A nanobody against a bacterial HEPN domain protein

An aspartate on one helix of the target, a bacterial HEPN domain-containing protein, sits among tyrosine, leucine and phenylalanine side chains of the starting nanobody. All structures and outcomes here are computed, and none has been checked by experiment.

Target: MTPEATGYLDKARRCLAFARTNLDVGLGNDAGRNAYLAAFHAAQALIFERTGRVAKSHHGVHAEFNRLAQDEARLDTGCRRFLAQSYNLKAVADYEIGADSEIPLDRAAMAVTGAGRFVERLAEALGINPA

Starting nanobody and initial lead: EVQLVESGGGVVQPGGSLRLSCAASGFTLSNYLMYWYRQAAGIERELIASIVKAGVTSYADSVKGRFTISRDNSENTMYLQMNSLRAEDTGLYYCVKYVTSPYPSWDEVFVWGQGTLVTVSS

Computed backbone of the complex, before any changes:
């Protein structure tokens, strides 16, 4: 695996660690945001390793990930859909203001668990042992 | 081996109170994000209260000020104190544990108890 792809995967793992800490202290919006960023950076790792290039925009990363994931036998349907699902949750966290905009902690917990699985599945697809 | 056993449900008049208990075994309750959910007939399950590892609590707007989640670490038990009960509080109440393992299936994020029935009627 290239140093660049390793760098993106390391960034994904740091975001995942932040997301888990956010849950431990009840910060649902931050947990959801960091869960998405973990998935986003893991997708960047895959894109770079497969193509030698990486998009930095949300749309670019999602488009390239969706294209590459079709050929990744180790990525199940839930894994392939997670990036878009977690982005929708991040959009709620970033867009809505006020008490009614907080991500419920069960939804945040689902996002953090999903991000953990996503990062592990992408690490496995890249030939790296799980952290 | 992980078990969640809810109790304390029953029939109560509007304005009354009930205290639900969730006895946990197979894990240390205070190390996990724990929840109370409820489900009325024909309605989706509703998250009503949560308590995180650090002890911070949160509540759905529908129960704020009336319900209190708590835990007793020496008894490995979580509670839901329900005051000022209303007819719309009628439902099956579940104790729920968040699974923190990075390896569960996509559908296995939570462990659920069997539920205890609360009926609020005159």
């Amino acid at each position: 695996m290239t140093p660049e792809a390793t760098g993106y995967l390391d960034k994904a793992r740091r975001c995942l660690a932040f997301a888990r800490t956010n849950l431990d202290v009840g910060l649902g919006n931050d947990a959801g945001r960091n869960a998405y960023l973990a998935a986003f950076h893991a997708a960047q790792a895959l894109i770079f390793e497969r193509t030698g290039r990486v998009a930095k925009s949300h749309h670019g990363v999602h488009a390239e990930f969706n294209r590459l994931a079709q050929d990744e036998a180790r990525l199940d349907t839930g894994c392939r859909r997670f990036l878009a699902q977690s982005y929708n949750l991040k959009a709620v966290a970033d867009y809505e203001i006020g008490a009614d905009s907080e991500i419920p902690l069960d939804r945040a917990a689902m996002a953090v668990t999903g991000a953990g699985r996503f990062v592990e599945r992408l690490a496995e697809a890249l030939g790296i042992n799980p952290a | 081996e992980v078990q969640l056993v809810e109790s304390g449900g029953g029939v109560v008049q509007p304005g009354g109170s009930l205290r639900l208990s969730c006895a946990a075994s197979g894990f240390t309750l205070s190390n996990y994000l724990m929840y109370w959910y409820r489900q009325a007939a024909g309605i989706e399950r509703e998250l009503i209260a949560s308590i995180v590892k650090a002890g911070v609590t949160s509540y759905a707007d529908s129960v704020k000020g009336r319900f209190t989640i708590s835990r007793d670490n020496s008894e490995n038990t979580m509670y839901l104190q329900m005051n000022s009960l209303r007819a719309e509080d009628t439902g099956l109440y579940y104790c729920v544990k968040y699974v923190t393992s990075p390896y569960p299936s996509w559908d296995e994020v939570f462990v659920w108890g069997q539920g205890t029935l609360v009926t609020v009627s005159s």

Numbering is sequential along each chain, not by antibody convention. Edited residues are the binder's, and the partners they contact are the target's.

In CDR3, Ser105 grazes Arg117, while Trp106 hydrogen-bonds to Asp76 and lies against Gly78, Cys79, Phe82, Gly114 and Arg117. What follows from changing serine 105 to proline and tryptophan 106 to proline?

Result: Predicted binding is reduced, with no reliable pose. Losing the indole or stiffening the loop could be responsible.

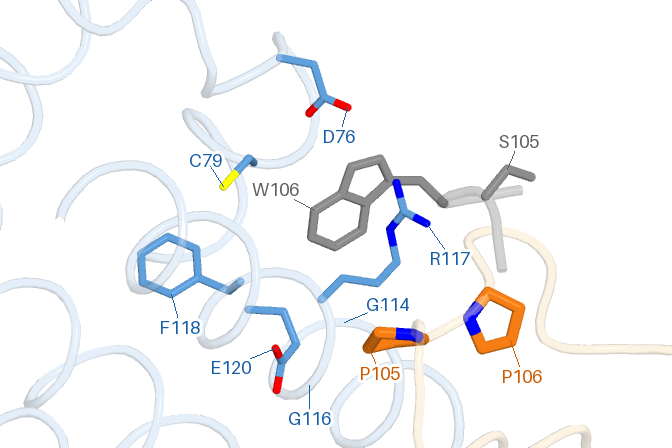
Prolines 105 and 106 overlaid near target Asp76 and Arg117, with old side chains gray, new ones orange and target residues blue. Here and below, any dashes link polar atoms that lie close in one sampled model; the description keeps to bonds found in a majority of the models.

Ala54 in CDR2 touches Val25 and shares a backbone hydrogen bond with Asp24. How does alanine 54 to histidine fare?

Result: Computed binding goes down, and placement becomes uncertain. The ring may not fit where the backbones meet.

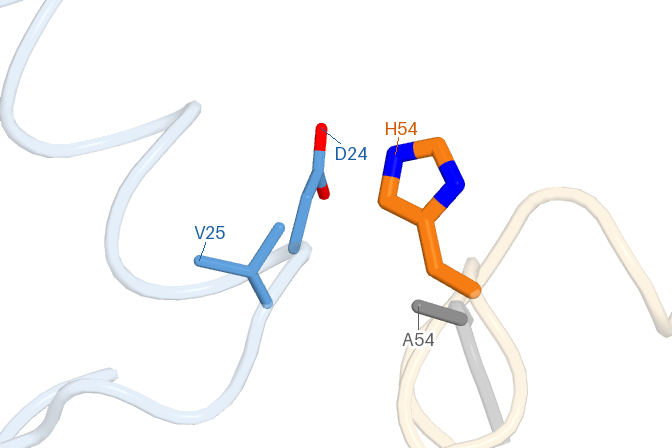
Alanine 54 to histidine, beside target Asp24 and Val25.

The backbone of CDR3's Pro104 hydrogen-bonds to Arg117, which binder Trp106 also touches. What about proline 104 to asparagine with tryptophan 106 to asparagine?

Result: The calculation disfavors this candidate and cannot place it reliably. A looser loop or lost aromatic surface might explain it.

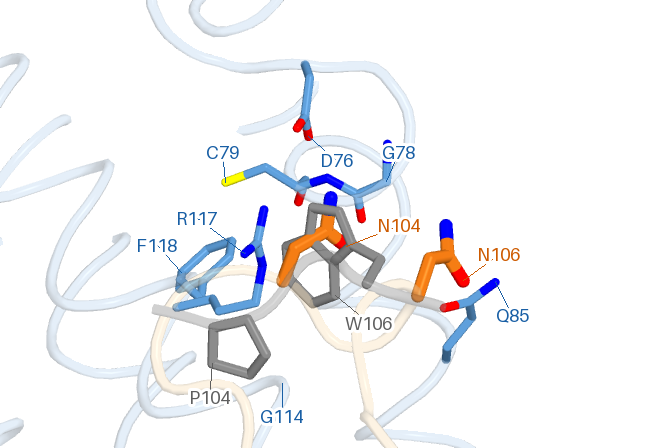
Asparagines 104 and 106 overlaid near target Cys79 and Arg117.

What does tryptophan 106 to proline do alone, replacing the ring that meets Phe82 and Gly114?

Result: Predicted affinity decreases, without a dependable pose. This edit suffices for a loss, probably by removing broad packing or constraining the backbone.

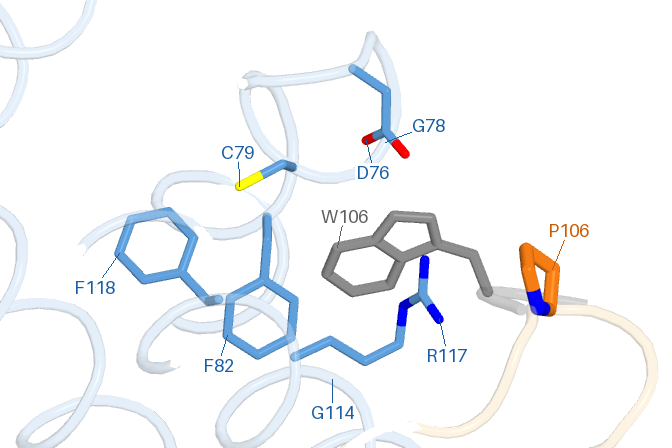
Tryptophan 106 to proline, overlaid near target Phe82 and Gly114.

Both Ser105 and Trp106 of the binder border target Arg117. What happens with serine 105 to aspartate and tryptophan 106 to lysine?

Result: This is a predicted loss, with unresolved geometry. Every candidate lacking the tryptophan has lost ground, suggesting that its ring matters, though the aspartate may contribute.

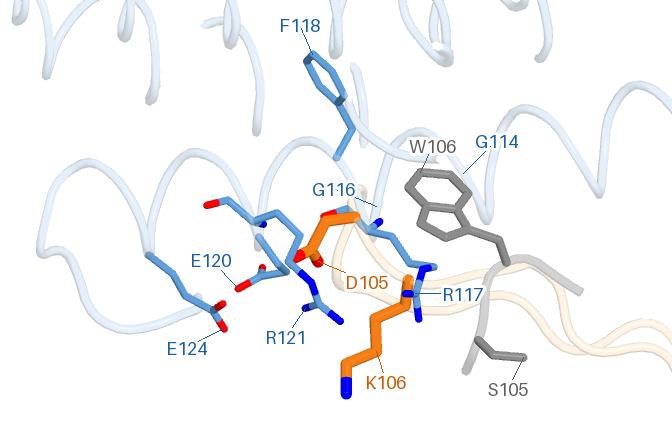
Aspartate 105 and lysine 106 overlaid near target Arg117 and Glu120.

Tyr35 in CDR1 presses against Leu105 and Asp106 and hydrogen-bonds to their backbone. How does tyrosine 35 to asparagine compare?

Result: Predicted binding is greatly improved, and this becomes the current lead. Asn35 only brushes Asp106, so its contacts do not explain the gain. Perhaps tyrosine crowds the interface.

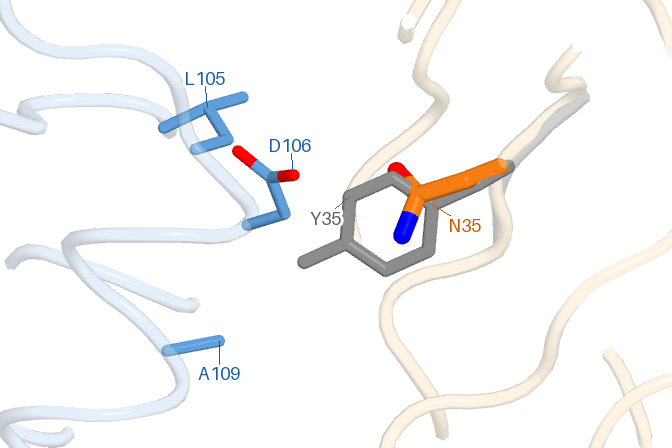
Tyrosine 35 to asparagine, beside target Leu105 and Asp106.

In CDR2, Val52 rests on Asp24, Val25 and Gly26, and Ser58 just reaches Leu105. What comes of valine 52 to leucine with serine 58 to methionine?

Result: Computed binding goes down sharply, leaving no trustworthy pose. Either larger side chain could obstruct the fit.

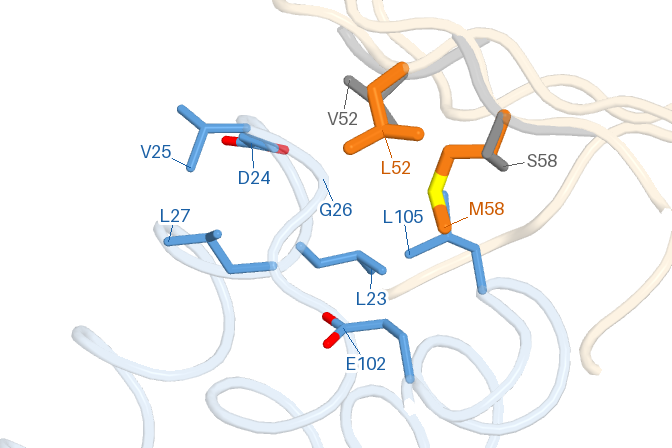
Leucine 52 and methionine 58 overlaid near target Val25 and Leu105.

Leu33 in CDR1 leans on Leu105. What is the effect of leucine 33 to isoleucine?

Result: Predicted affinity decreases steeply, and the pose is uncertain. Both residues are hydrophobic and equally large, so branching nearer the backbone may be the problem.

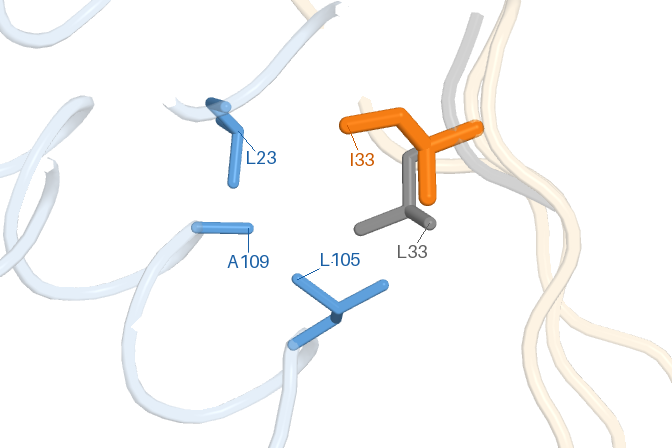
Leucine 33 to isoleucine, near target Leu23 and Leu105.

Thr100 in CDR3 has no consistent target partner. What does threonine 100 to aspartate do?

Result: Predicted affinity increases, and the edit joins the current lead. The new carboxylate forms a salt bridge with Arg20, the likely source of the gain.

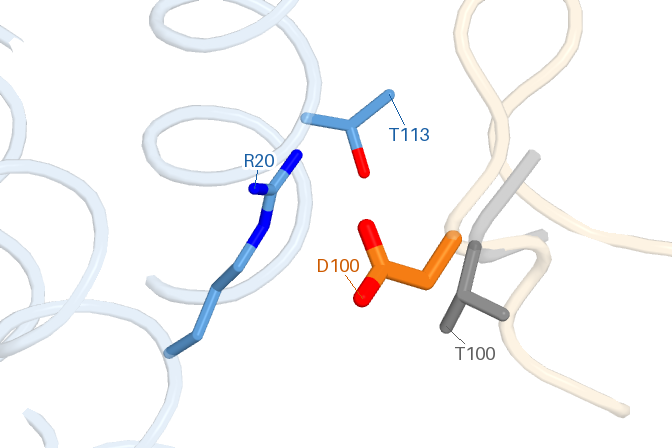
Threonine 100 to aspartate, near target Arg20 and Thr113.

CDR3's Val109 contacts Met110 and Thr113, while its Phe110 covers Asp106, Ala109 and Met110. How do valine 109 to proline and phenylalanine 110 to leucine fare together?

Result: The predicted loss is large, and no clear pose emerges. Proline may distort the loop, or leucine may cover the helix poorly.

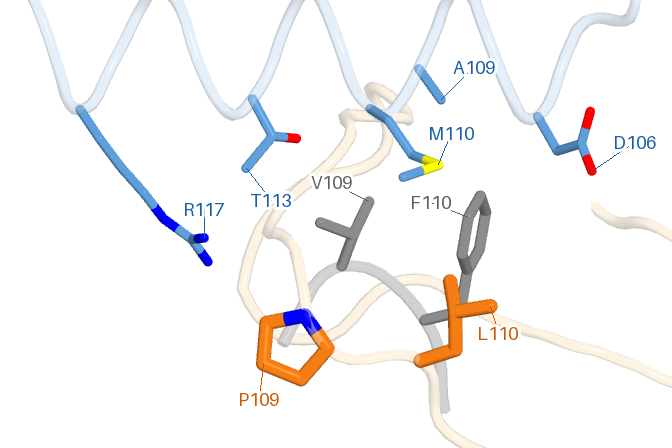
Proline 109 and leucine 110 overlaid near target Ala109 and Met110.

In the current lead, Ser58 skims Leu105, and Pro104 has no lasting contact. What about serine 58 to lysine with proline 104 to valine?

Result: Computed binding goes up, and both edits are carried forward. Lys58 lies against Leu105, and Val104 grazes Thr113 and Arg117. Binder Pro102 gains contact with Arg117 and a backbone hydrogen bond to Arg121, while binder Ser105 loses its bond to Arg117. Binder Trp106 trades Asp76 and Gly78 for Met110. Either lysine's packing or a resettled CDR3 could account for the gain.

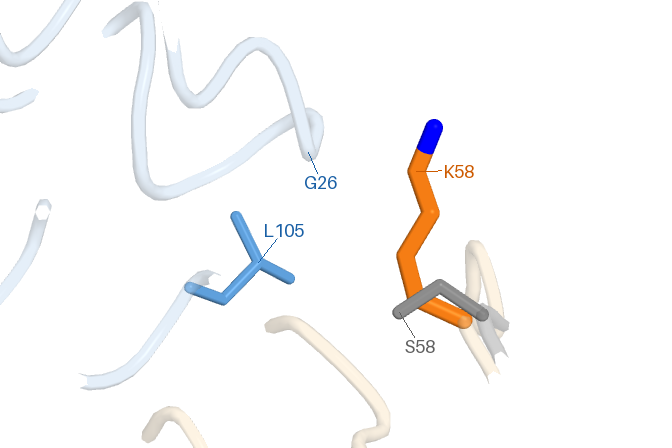
Serine 58 to lysine, near target Gly26 and Leu105.

Val52 sits on Asp24 through Gly26. CDR3's Tyr98 contacts Leu23 and Ala109, hydrogen-bonding to Thr113 and the Ala109 backbone. What follows from valine 52 to isoleucine with tyrosine 98 to tryptophan?

Result: The pair is strongly disfavored by the calculation. Ile52 loses Gly26, while Trp98 keeps tyrosine's contacts and adds Val112. These modest changes hardly explain the loss, although extra bulk at either position might strain the fit.

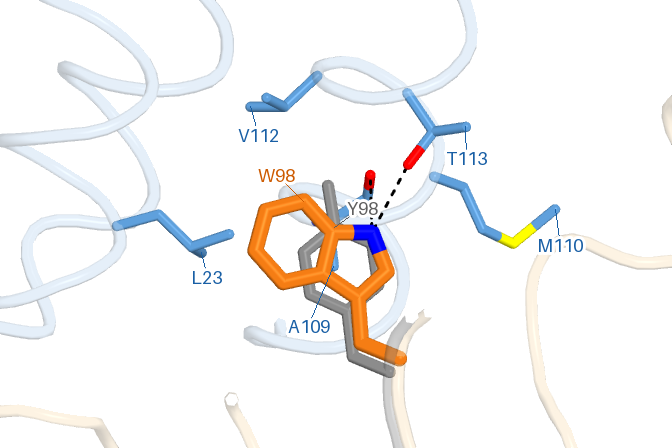
Tyrosine 98 to tryptophan, near target Leu23, Ala109 and Val112.

Lys53 in CDR2 lies against Asp24. How does lysine 53 to glutamate compare?

Result: Predicted binding is reduced. Glu53 still touches Asp24, and the neighboring negative charges probably repel.

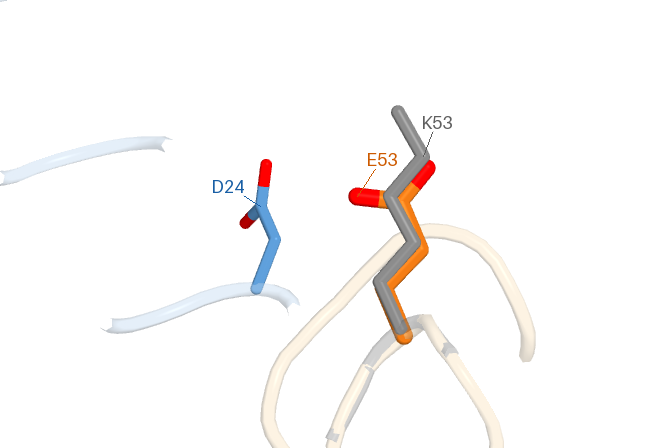
Lysine 53 to glutamate, beside target Asp24.

What happens with valine 52 to threonine, at the contact with Asp24, Val25 and Gly26?

Result: Predicted binding is essentially unchanged, and the current lead keeps valine. Threonine, similar in shape, hydrogen-bonds to the Asp24 backbone, and binder Lys58 picks up Gly26, plausibly offsetting the lost packing.

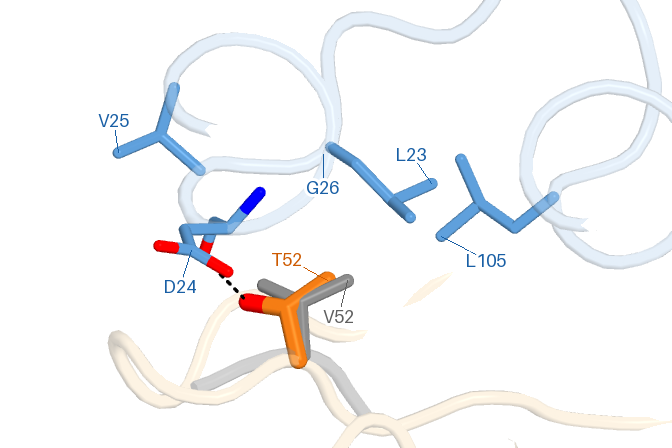
Valine 52 to threonine, near target Asp24 and Gly26.

Tyr103 in CDR3 lightly touches Glu120 and Arg121. What does tyrosine 103 to proline do?

Result: Predicted affinity decreases. Pro103 makes a backbone hydrogen bond to Arg117 and binder Trp106 regains Asp76, Gly78 and Cys79, but binder Pro102 loses Arg117, Glu120 and Arg121. That exchange appears unfavorable.

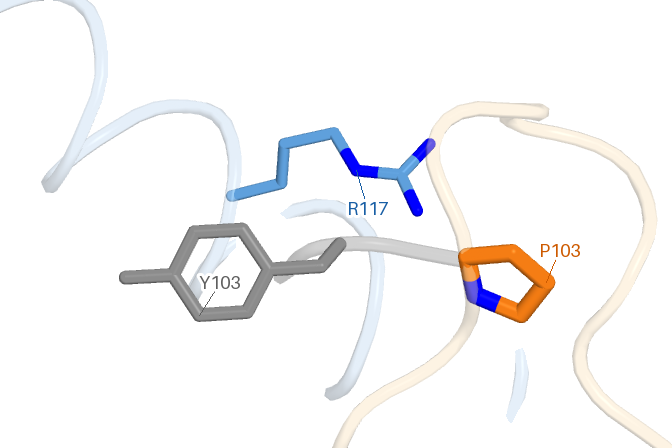
Tyrosine 103 to proline near target Arg117, with the old binder overlaid on the new pose.

The binder's Asp100 pairs with Arg20. What is the effect of aspartate 100 to histidine?

Result: Computed binding goes down. His100 finds no stable partner, and binder Pro102 loses its bond to Arg121. The missing salt bridge is the likely cause.

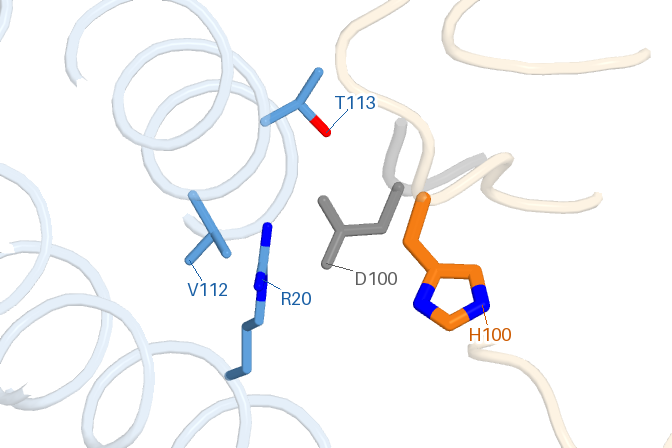
Aspartate 100 to histidine, near target Arg20 and Thr113.

How does valine 52 to histidine fare against the stretch from Asp24 to Gly26?

Result: Predicted binding is greatly reduced, with no credible placement. Every candidate enlarging this residue fares badly while threonine is tolerated, suggesting limited room.

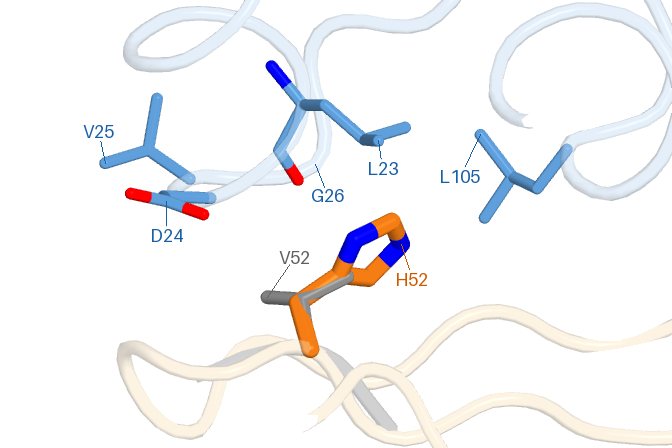
Valine 52 to histidine, near target Asp24, Val25 and Gly26.

CDR2's Val56 touches Val25, and binder Asp100 bridges to Arg20. What comes of valine 56 to glutamate with aspartate 100 to glutamine?

Result: The calculation disfavors the pair. Glu56 only skims Val25, and Gln100 brushes Arg20 and Asp24. Binder Val99 loses its backbone bond to Thr113, and binder Pro102 trades Arg117 and Glu120 for Gly116. Lost charge pairing and thinner hydrophobic contact may both contribute.

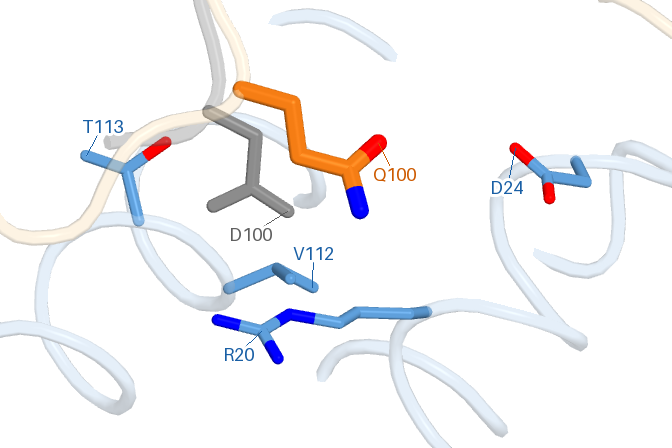
Aspartate 100 to glutamine, near target Arg20 and Asp24.

The best design overall carries tyrosine 35 to asparagine, serine 58 to lysine, threonine 100 to aspartate and proline 104 to valine. Its interface is confidently modelled, and predicted binding is greatly improved over the start.

Final sequence: EVQLVESGGGVVQPGGSLRLSCAASGFTLSNYLMNWYRQAAGIERELIASIVKAGVTKYADSVKGRFTISRDNSENTMYLQMNSLRAEDTGLYYCVKYVDSPYVSWDEVFVWGQGTLVTVSS

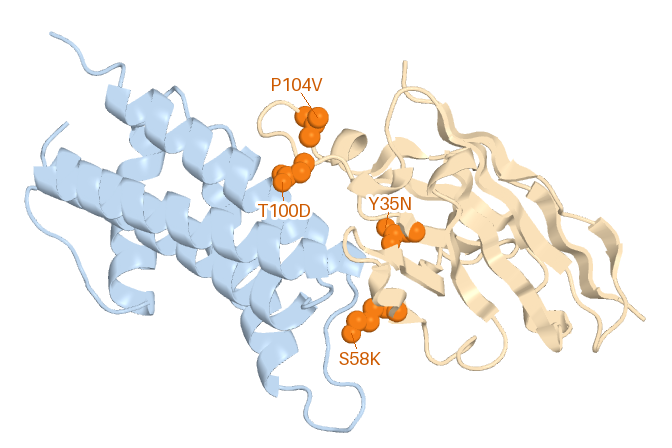
The final complex, with the target pale blue, the binder pale orange and the edited side chains as orange spheres.

Against the target helix from Leu105 to Gly114, the predictions favor a binder with leucine at 33, asparagine rather than tyrosine at 35, and tryptophan at 106. Binder Tyr37, Tyr98, Val109 and Phe110 also carry this interface, though none is tested alone. Lysine at 58 and valine at 104 are favored as a pair, and aspartate at 100 is favored opposite target Arg20.

Near target Asp24 through Gly26, the predictions favor compact binder residues, valine or threonine at 52 and alanine at 54, with lysine rather than glutamate at 53. They disfavor extra bulk at 52 and 54, isoleucine at 33, loss of the negative charge at 100, and every candidate tried that adds proline to CDR3.